The target is an N-acetyltransferase domain-containing protein from Microbacteriaceae. Its sequence: MTDQTGDSGQTGDSGPEPTGNTVDVRDNPGEQRFEAWFGGELAGIAFYQLQAGQLTFTHTEVQPGFEGHGIGGALANGALTAARASGAPVVPLCPFIADYIRKHPAFLDLVPGPVQKRLEL

The binder is a 124-residue nanobody (VHH), which starts as: QVQLVESGGGLVQAGGSLKVSCAASGRTSSRYAMAWFRQAPGKEREFVSGIYSSGRTYYADSVKGRFTISRDNTKNTVSLQMDSLKPEDTAVYYCAAKSPSRFSIRKAEDYDYWGQGTQVTVSS

This is the structural model for those sequences.
């Protein structure tokens, strides 16, 4: 049960050892959210709705006490990278994700043209 | 199962200090975030302070600078040192534990285990 790729797996009180202070972004479809894990803690979440193959981001939140570790940016990058890999169009209703795309226009092709126009991307 | 038992509550004069403690038993809780909530009569339960498994702390604005949360994983305890106490700090103080998969340190609904509470009364 590490938080790393493949169901690798040390569990219980000894848990997986951190490989350093990096942000690990995961999809949690059961909670309909992407998760940013840092130092063994769930430090950020980005909620989404998946409907008709379209991924709509609705709300992003970073845990208090985790400021200054790039949690939000890593979360957005990981979620948008996952959306690209899945082929899902993205509707960034969450202001944080929308602003991230404005600053990182390589992700703009994920957003349908009418949505780009509506959100002024 | 995690069981939580608070102690250290009591009556104290305004401006004084008090320390409340919470002993955890049962399953190991070292991976859990721990928090103190409080509830005054007629008011909603409110977040006071939390401490992540990593040792990172977070405080409600109303207590920041006056209260200090700490944990001792060898004794399986979490403590809240309360200084410069005011009558508005009067409440039942509850210890709570949150698994790492629950998100919010601040929201009571994210806490899976609760103690029975200890009364803190601050007289003017």
């Amino acid at each position: 049960m590490t938080d790393q790729t493949g169901d690798s797996g040390q569990t219980g009180d000894s848990g997986p050892e951190p490989t350093g202070n990096t942000v690990d972004v995961r999809d949690n479809p059961g909670e309909q959210r992407f998760e940013a894990w840092f130092g063994g803690e769930l430090a950020g979440i980005a909620f989404y709705q998946l409907q008709a193959g379209q991924l709509t981001f609705t709300h992003t939140e970073v845990q208090p006490g985790f400021e200054g570790h790039g949690i939000g940016g890593a979360l957005a990058n990981g979620a948008l990278t996952a959306a690209r890999a899945s082929g899902a169009p993205v509707v960034p209703l969450c202001p944080f994700i929308a602003d991230y795309i404005r600053k990182h226009p390589a992700f703009l092709d994920l957003v349908p043209g009418p949505v780009q126009k509506r959100l002024e991307l | 199962q995690v069981q939580l038992v608070e102690s250290g509550g009591g009556l104290v004069q305004a401006g004084g200090s008090l320390k409340v403690s919470c002993a955890a038993s049962g399953r190991t809780s070292s991976r859990y975030a721990m928090a103190w909530f409080r509830q005054a009569p007629g008011k909603e339960r409110e977040f006071v302070s939390g401490i992540y498994s990593s040792g990172r702390t977070y405080y409600a604005d109303s207590v920041k600078g006056r209260f200090t949360i700490s944990r001792d994983n060898t004794k399986n305890t979490v403590s809240l040192q309360m200084d410069s106490l005011k009558p508005e700090d009067t409440a039942v103080y509850y210890c709570a534990a949150k698994s790492p998969s629950r998100f919010s340190i601040r929201k009571a609904e994210d806490y899976d285990y609760w103690g029975q509470g200890t009364q803190v009364t601050v007289s003017s």

The site spans target strands carrying Arg33, Trp37, Glu41 to Ile45, Glu61 and Val62, plus loops at Gly39 to Gly40 and Gln63 to Phe66. The nanobody, numbered sequentially, initially meets it with CDR2 and CDR3. All structures here are computed, so read every effect on binding as a prediction rather than a measurement.

## Mutant 1: Tyr52Leu

The Tyr52Leu mutant is predicted to be a stronger binder than the starting design. In CDR2, leucine keeps tyrosine's contacts with target Glu41 and Phe66 but gives up Gln63 and a hydrogen bond to the Pro64 backbone. The nanobody shifts: its Arg106 leaves target Pro64, while its Arg56 and Tyr58 gain hydrogen bonds to the backbones of Gly65 and Pro64, respectively. The smaller side chain may let CDR2 settle better against this loop. This becomes the working design.

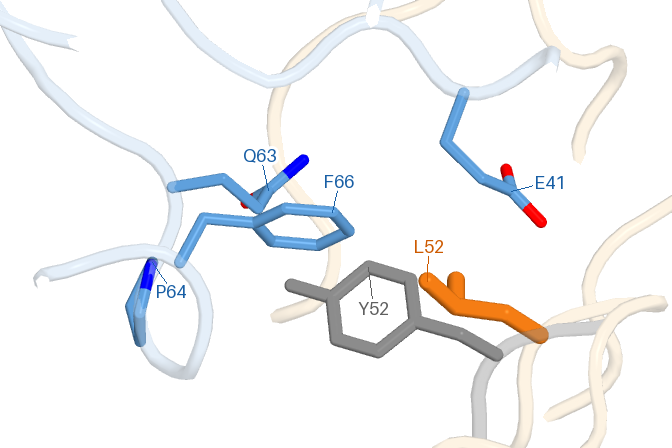
Tyr52Leu, with the old side chain gray, the new one orange, and target Glu41, Gln63, Pro64 and Phe66 blue. Only one of the repeated predictions is pictured each time, with dashes for its possible hydrogen bonds; the description keeps to bonds found in a majority of the models.

## Mutant 2: Ser53Lys/Arg102Met

Ser53Lys/Arg102Met is predicted to be strongly affinity-lowering. In the working design, Ser53 hydrogen-bonds to target Glu41, and Arg102 in CDR3 only grazes target Leu42. Lysine beside a glutamate looks attractive, but the mutant cannot be placed reliably on the target, and neither mutation can be blamed alone.

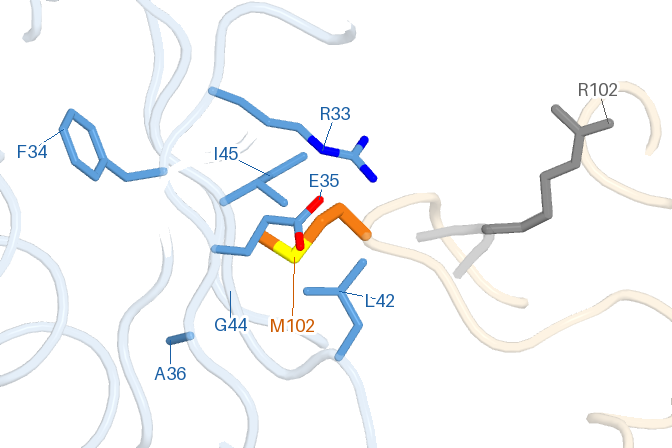
Arg102Met, overlaid on the earlier pose, near target Arg33, Leu42 and Ile45.

## Mutant 3: Ser54Thr

The binder bearing Ser54Thr is expected to stick to the target worse than the working design. Ser54 in CDR2 lightly touches target Glu41. Threonine's extra methyl group may crowd the turn, but no dependable complex emerges to confirm this.

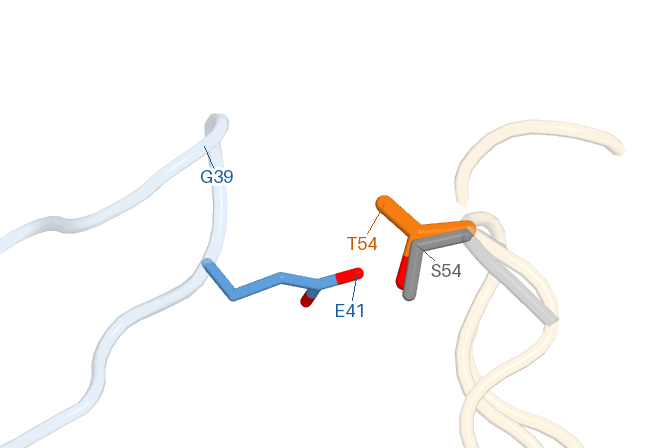
Ser54Thr, overlaid on the earlier pose, near target Gly39 and Glu41.

## Mutant 4: Tyr58Leu/Ser104Glu

With Tyr58Leu/Ser104Glu, predicted binding moves sharply downward. Binder Tyr58 rests against target Pro64 and hydrogen-bonds to its backbone, while Ser104 in CDR3 skims target Gln63. The mutant's placement is uncertain. Losing the tyrosine hydroxyl could matter, as could adding negative charge near a site that already holds glutamates.

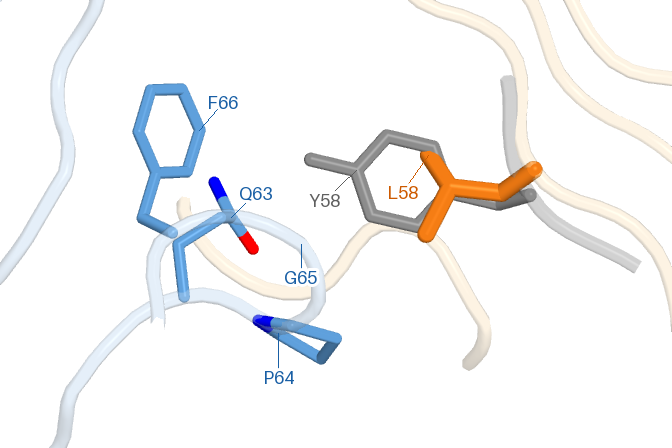
Tyr58Leu beside target Gln63, Pro64, Gly65 and Phe66.

## Mutant 5: Leu52Asn/Phe103Ser

Consider Leu52Asn/Phe103Ser, which greatly worsens modelled binding. Binder Leu52 contacts target Glu41 and Phe66. Phe103 in CDR3 lies across target Leu42, Gly44, Ile45 and Glu61 to Gln63, with its backbone hydrogen-bonded to Gln63. No convincing complex remains, plausibly because polar side chains replace nonpolar packing at one or both positions.

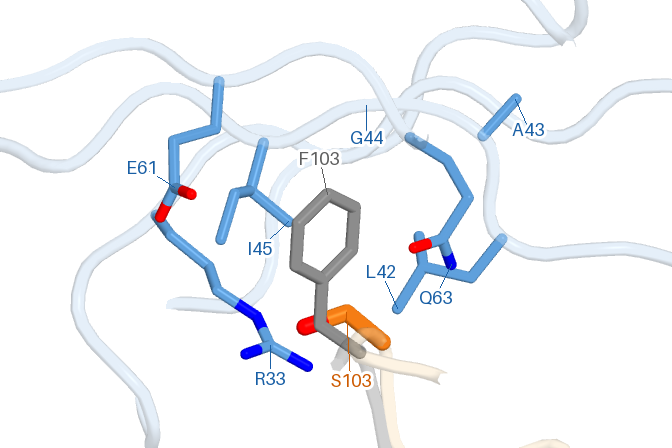
Phe103Ser, overlaid on the earlier pose, near target Leu42, Gly44, Ile45 and Gln63.

## Mutant 6: Pro100Gly

The computed effect of Pro100Gly on binding is severely detrimental. Pro100 in CDR3 only brushes target Trp37 and Leu42, too little to explain the loss, and the mutant finds no clear orientation. Proline restricts the backbone whereas glycine frees it, so CDR3 may become too flexible.

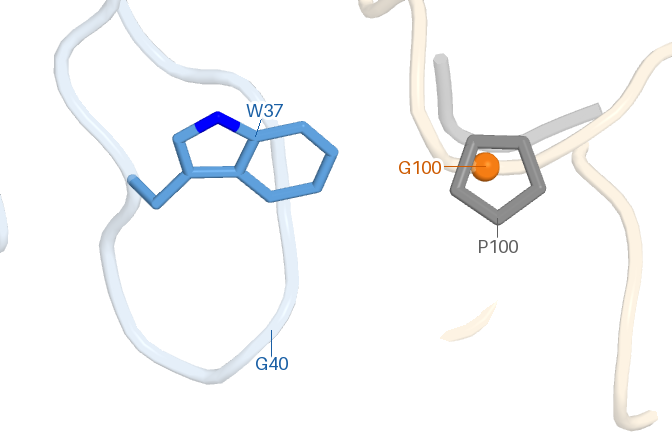
Pro100Gly, overlaid on the earlier pose, near target Trp37 and Gly40.

## Mutant 7: Ser53Trp/Arg56Pro

The Ser53Trp/Arg56Pro mutant is predicted to be a stronger binder than the working design. The pose shifts, and binder position 53 still hydrogen-bonds to target Glu41, now through its backbone. Binder Arg56 had touched target Gly65 and Phe66 and bonded to the Gly65 backbone, whereas Pro56 makes no consistent contact here. These contacts do not explain the gain, although proline might stiffen CDR2. Both mutations join the working design, with their contributions unseparated.

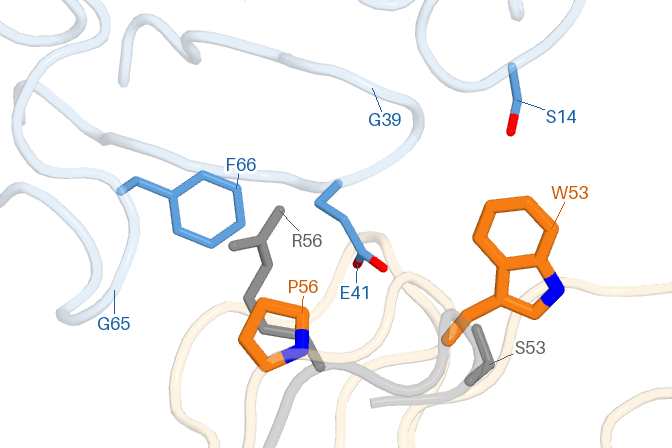
Ser53Trp/Arg56Pro with target Ser14, Gly39, Glu41, Gly65 and Phe66.

## Mutant 8: Tyr58Ile/Phe103Leu

Tyr58Ile/Phe103Leu is computed to be strongly affinity-lowering. It removes the binder's aromatic rings beside target Pro64 and over the patch around target Gly44, leaving no trustworthy complex. Both replacements are hydrophobic, which suggests that ring shape or the Tyr58 hydrogen bond matters too.

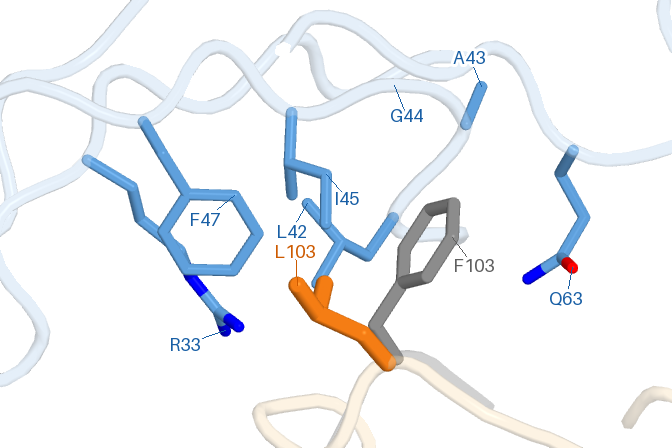
Phe103Leu, overlaid on the earlier pose, near target Leu42, Gly44, Ile45 and Gln63.

## Mutant 9: Leu52Ala/Pro100Leu

The binder bearing Leu52Ala/Pro100Leu is expected to stick far worse than the working design. Beforehand, its Leu52 meets target Glu41 and Phe66, and its Pro100 leans on target Trp37. The new contacts cannot be assigned. Alanine may be too short to reach Phe66, or leucine may disturb CDR3.

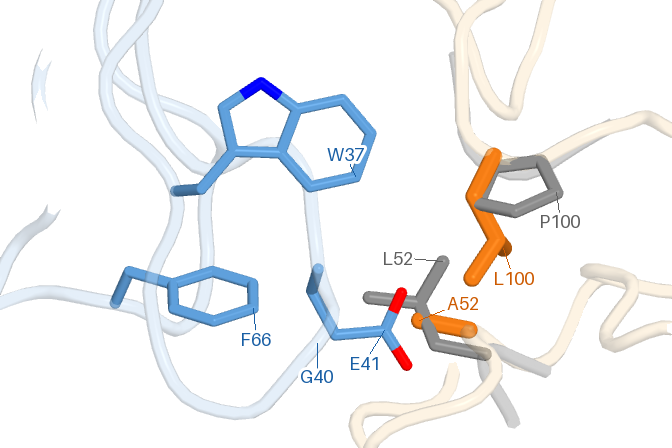
Leu52Ala/Pro100Leu, overlaid on the earlier pose, with target Trp37, Gly40, Glu41 and Phe66.

## Mutant 10: Ser29Asp

With Ser29Asp, predicted binding moves upward. Neither serine nor aspartate at this CDR1 position makes lasting contact with the target, so the contacts offer no explanation. An indirect effect on loop shape or charge is possible. Asp29 joins the working design.

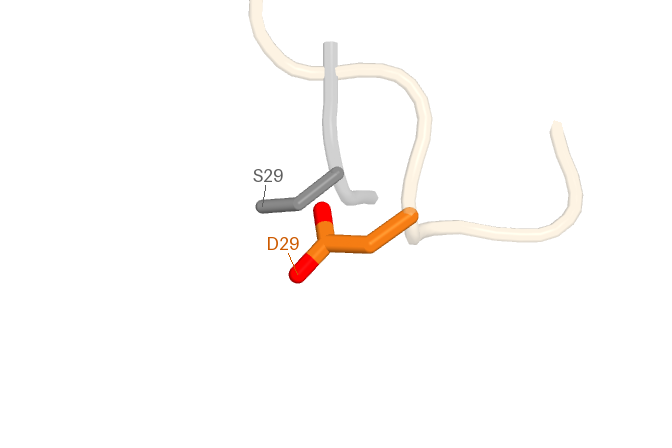
Ser29Asp, with no target residue close enough to draw.

## Mutant 11: Phe103Leu

Consider Phe103Leu alone, which greatly worsens predicted binding. The binder's phenylalanine covers target Leu42, Gly44, Ile45, Glu61 and Gln63, and with leucine the complex becomes poorly defined. This mutation is therefore damaging by itself. Because Gly44 has no side chain, it probably leaves a surface that a broad, flat ring covers better than a branched chain.

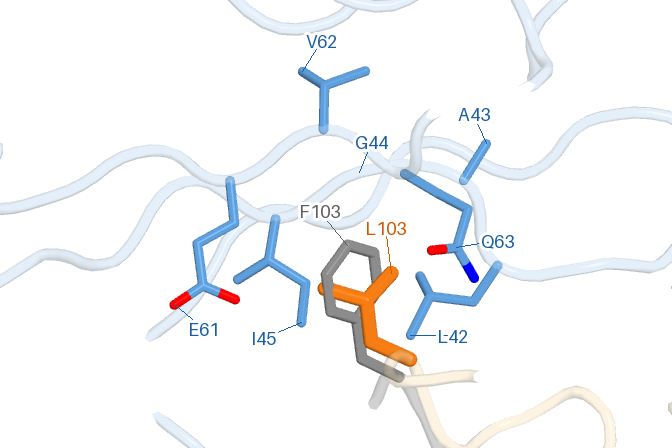
Phe103Leu with target Leu42 to Ile45 and Glu61 to Gln63.

## Mutant 12: Phe103Val/Ile105Thr

The modelled effect of Phe103Val/Ile105Thr on binding is severely detrimental. Valine offers still less surface for the patch around target Gly44, while threonine replaces a CDR3 isoleucine that just reaches target Gln63. No reliable arrangement emerges. Losing the ring is the likely cause, though Ile105Thr may contribute.

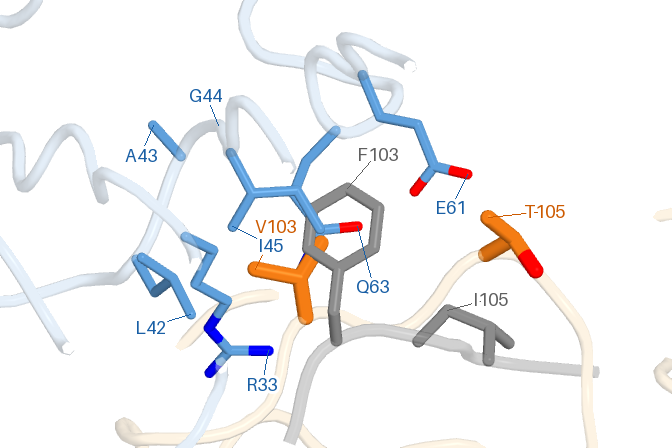
Phe103Val/Ile105Thr near target Leu42, Gly44, Ile45, Glu61 and Gln63.

## Mutant 13: Pro100Arg

The Pro100Arg mutant is about the same as the working design in predicted binding. Arginine keeps proline's contact with target Trp37, forms a salt bridge with Asp13, and hydrogen-bonds to the backbones of Gly15, Pro16 and Gly40.

The pose shifts too. Binder Arg31 trades its hydrogen bond to target Gly39 for a salt bridge with Glu17, and binder Leu52 and Ser54 gain packing against target Glu41. Binder Pro56 and Ser101 lose their respective contacts with target Gly65 and Trp37. Those losses, and the cost of ordering a long side chain, may cancel the gains. The working design keeps Pro100.

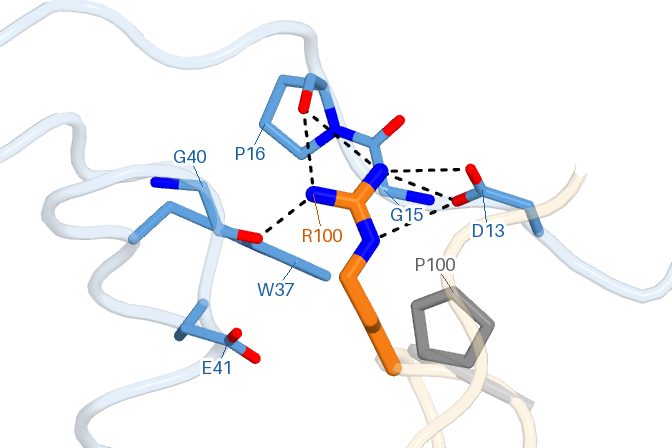
Pro100Arg, with the old binder overlaid on the new pose, near target Asp13, Gly15, Pro16, Trp37 and Gly40.

## Mutant 14: Tyr58His/Phe103Leu

Tyr58His/Phe103Leu is predicted to be strongly affinity-lowering. Histidine keeps a ring but may not reach the target Pro64 backbone as tyrosine does, though the new geometry is unresolved. Since Phe103Leu alone causes a large loss, this says little about histidine.

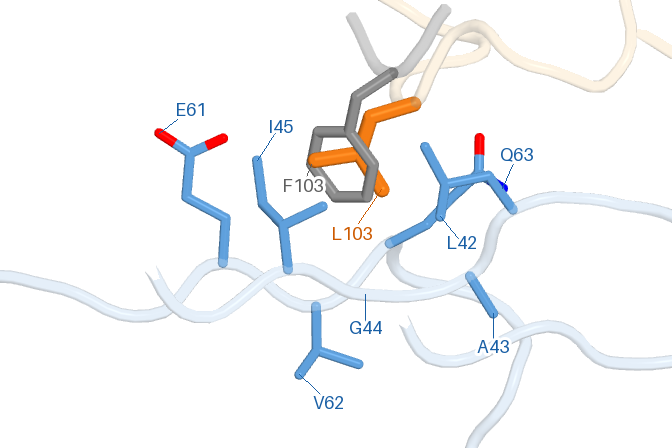
Phe103Leu beside target Leu42, Gly44, Ile45, Glu61 and Gln63.

## Mutant 15: Arg31Ser/Pro56Tyr

The binder bearing Arg31Ser/Pro56Tyr is expected to hold the target far worse than the working design. Arg31 in CDR1 hydrogen-bonds to the target Gly39 backbone, and Pro56 in CDR2 sits against target Gly65. Serine may fall short, or tyrosine may reshape CDR2, but the mutant yields no credible complex in which to check.

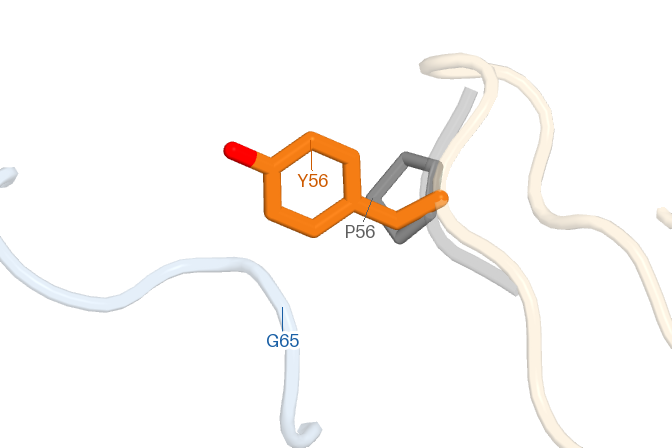
Pro56Tyr, overlaid on the earlier pose, beside target Gly65.

## Mutant 16: Phe103Tyr

With Phe103Tyr, predicted binding moves sharply downward. Tyrosine retains the contacts with target Leu42, Gly44, Ile45, Glu61 and Gln63, and even adds a hydrogen bond to the Gln63 backbone, so the contacts do not explain the loss. Burying a hydroxyl may cost more than the new bond repays.

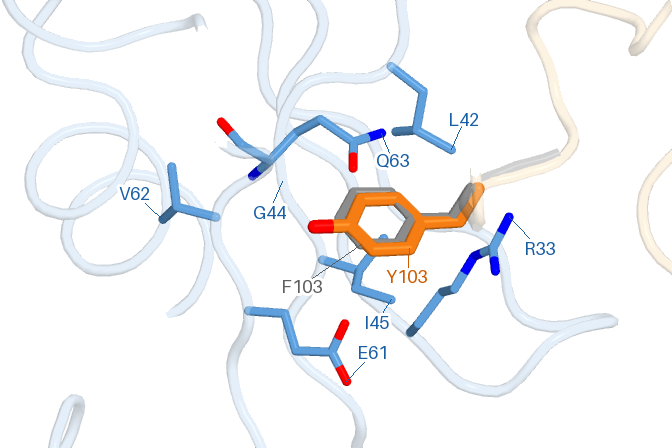
Phe103Tyr near target Arg33, Leu42, Gly44, Ile45 and Glu61 to Gln63.

## What the target wants

The best design carries Ser29Asp/Tyr52Leu/Ser53Trp/Arg56Pro. It is predicted to bind far better than the start, with moderate confidence in the modelled interface.

Its sequence: QVQLVESGGGLVQAGGSLKVSCAASGRTDSRYAMAWFRQAPGKEREFVSGILWSGPTYYADSVKGRFTISRDNTKNTVSLQMDSLKPEDTAVYYCAAKSPSRFSIRKAEDYDYWGQGTQVTVSS

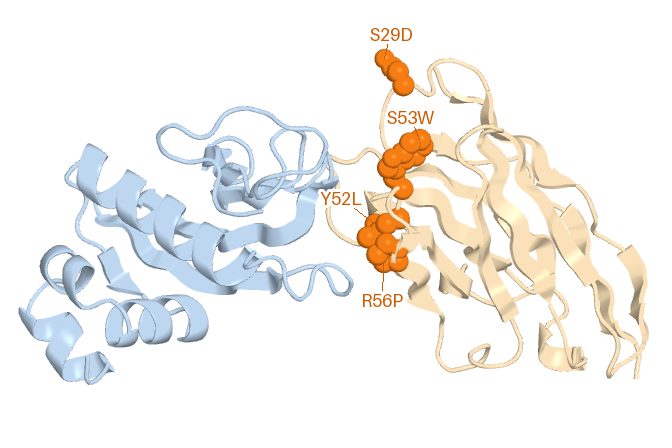
The final complex, with the target pale blue, the binder pale orange, and side chains changed from the start as orange spheres.

The predictions most clearly favor phenylalanine at binder position 103, covering the patch around target Gly44. Leucine and tyrosine each fare much worse. Nearby, binder Ser101 bonds through its backbone to target Arg33, and Pro100 meets target Trp37. Arginine serves about equally at 100, so proline is not essential, but glycine is strongly disfavored.

In CDR2, they favor leucine over tyrosine at 52 against target Phe66, Trp53 and Pro56 as a pair, and a small serine at 54 bonding to target Glu41. Binder Tyr58 and Arg31 supply hydrogen bonds to the target backbone at Pro64 and Gly39 and seem worth keeping, though neither is tested alone. Aspartate is favored at binder position 29, outside the contact surface.

Overall, the predictions favor close nonpolar packing bordered by hydrogen bonds involving the backbone. They argue against shrinking or hydroxylating Phe103, branching Ser54, or assuming that extra polar contacts will strengthen binding.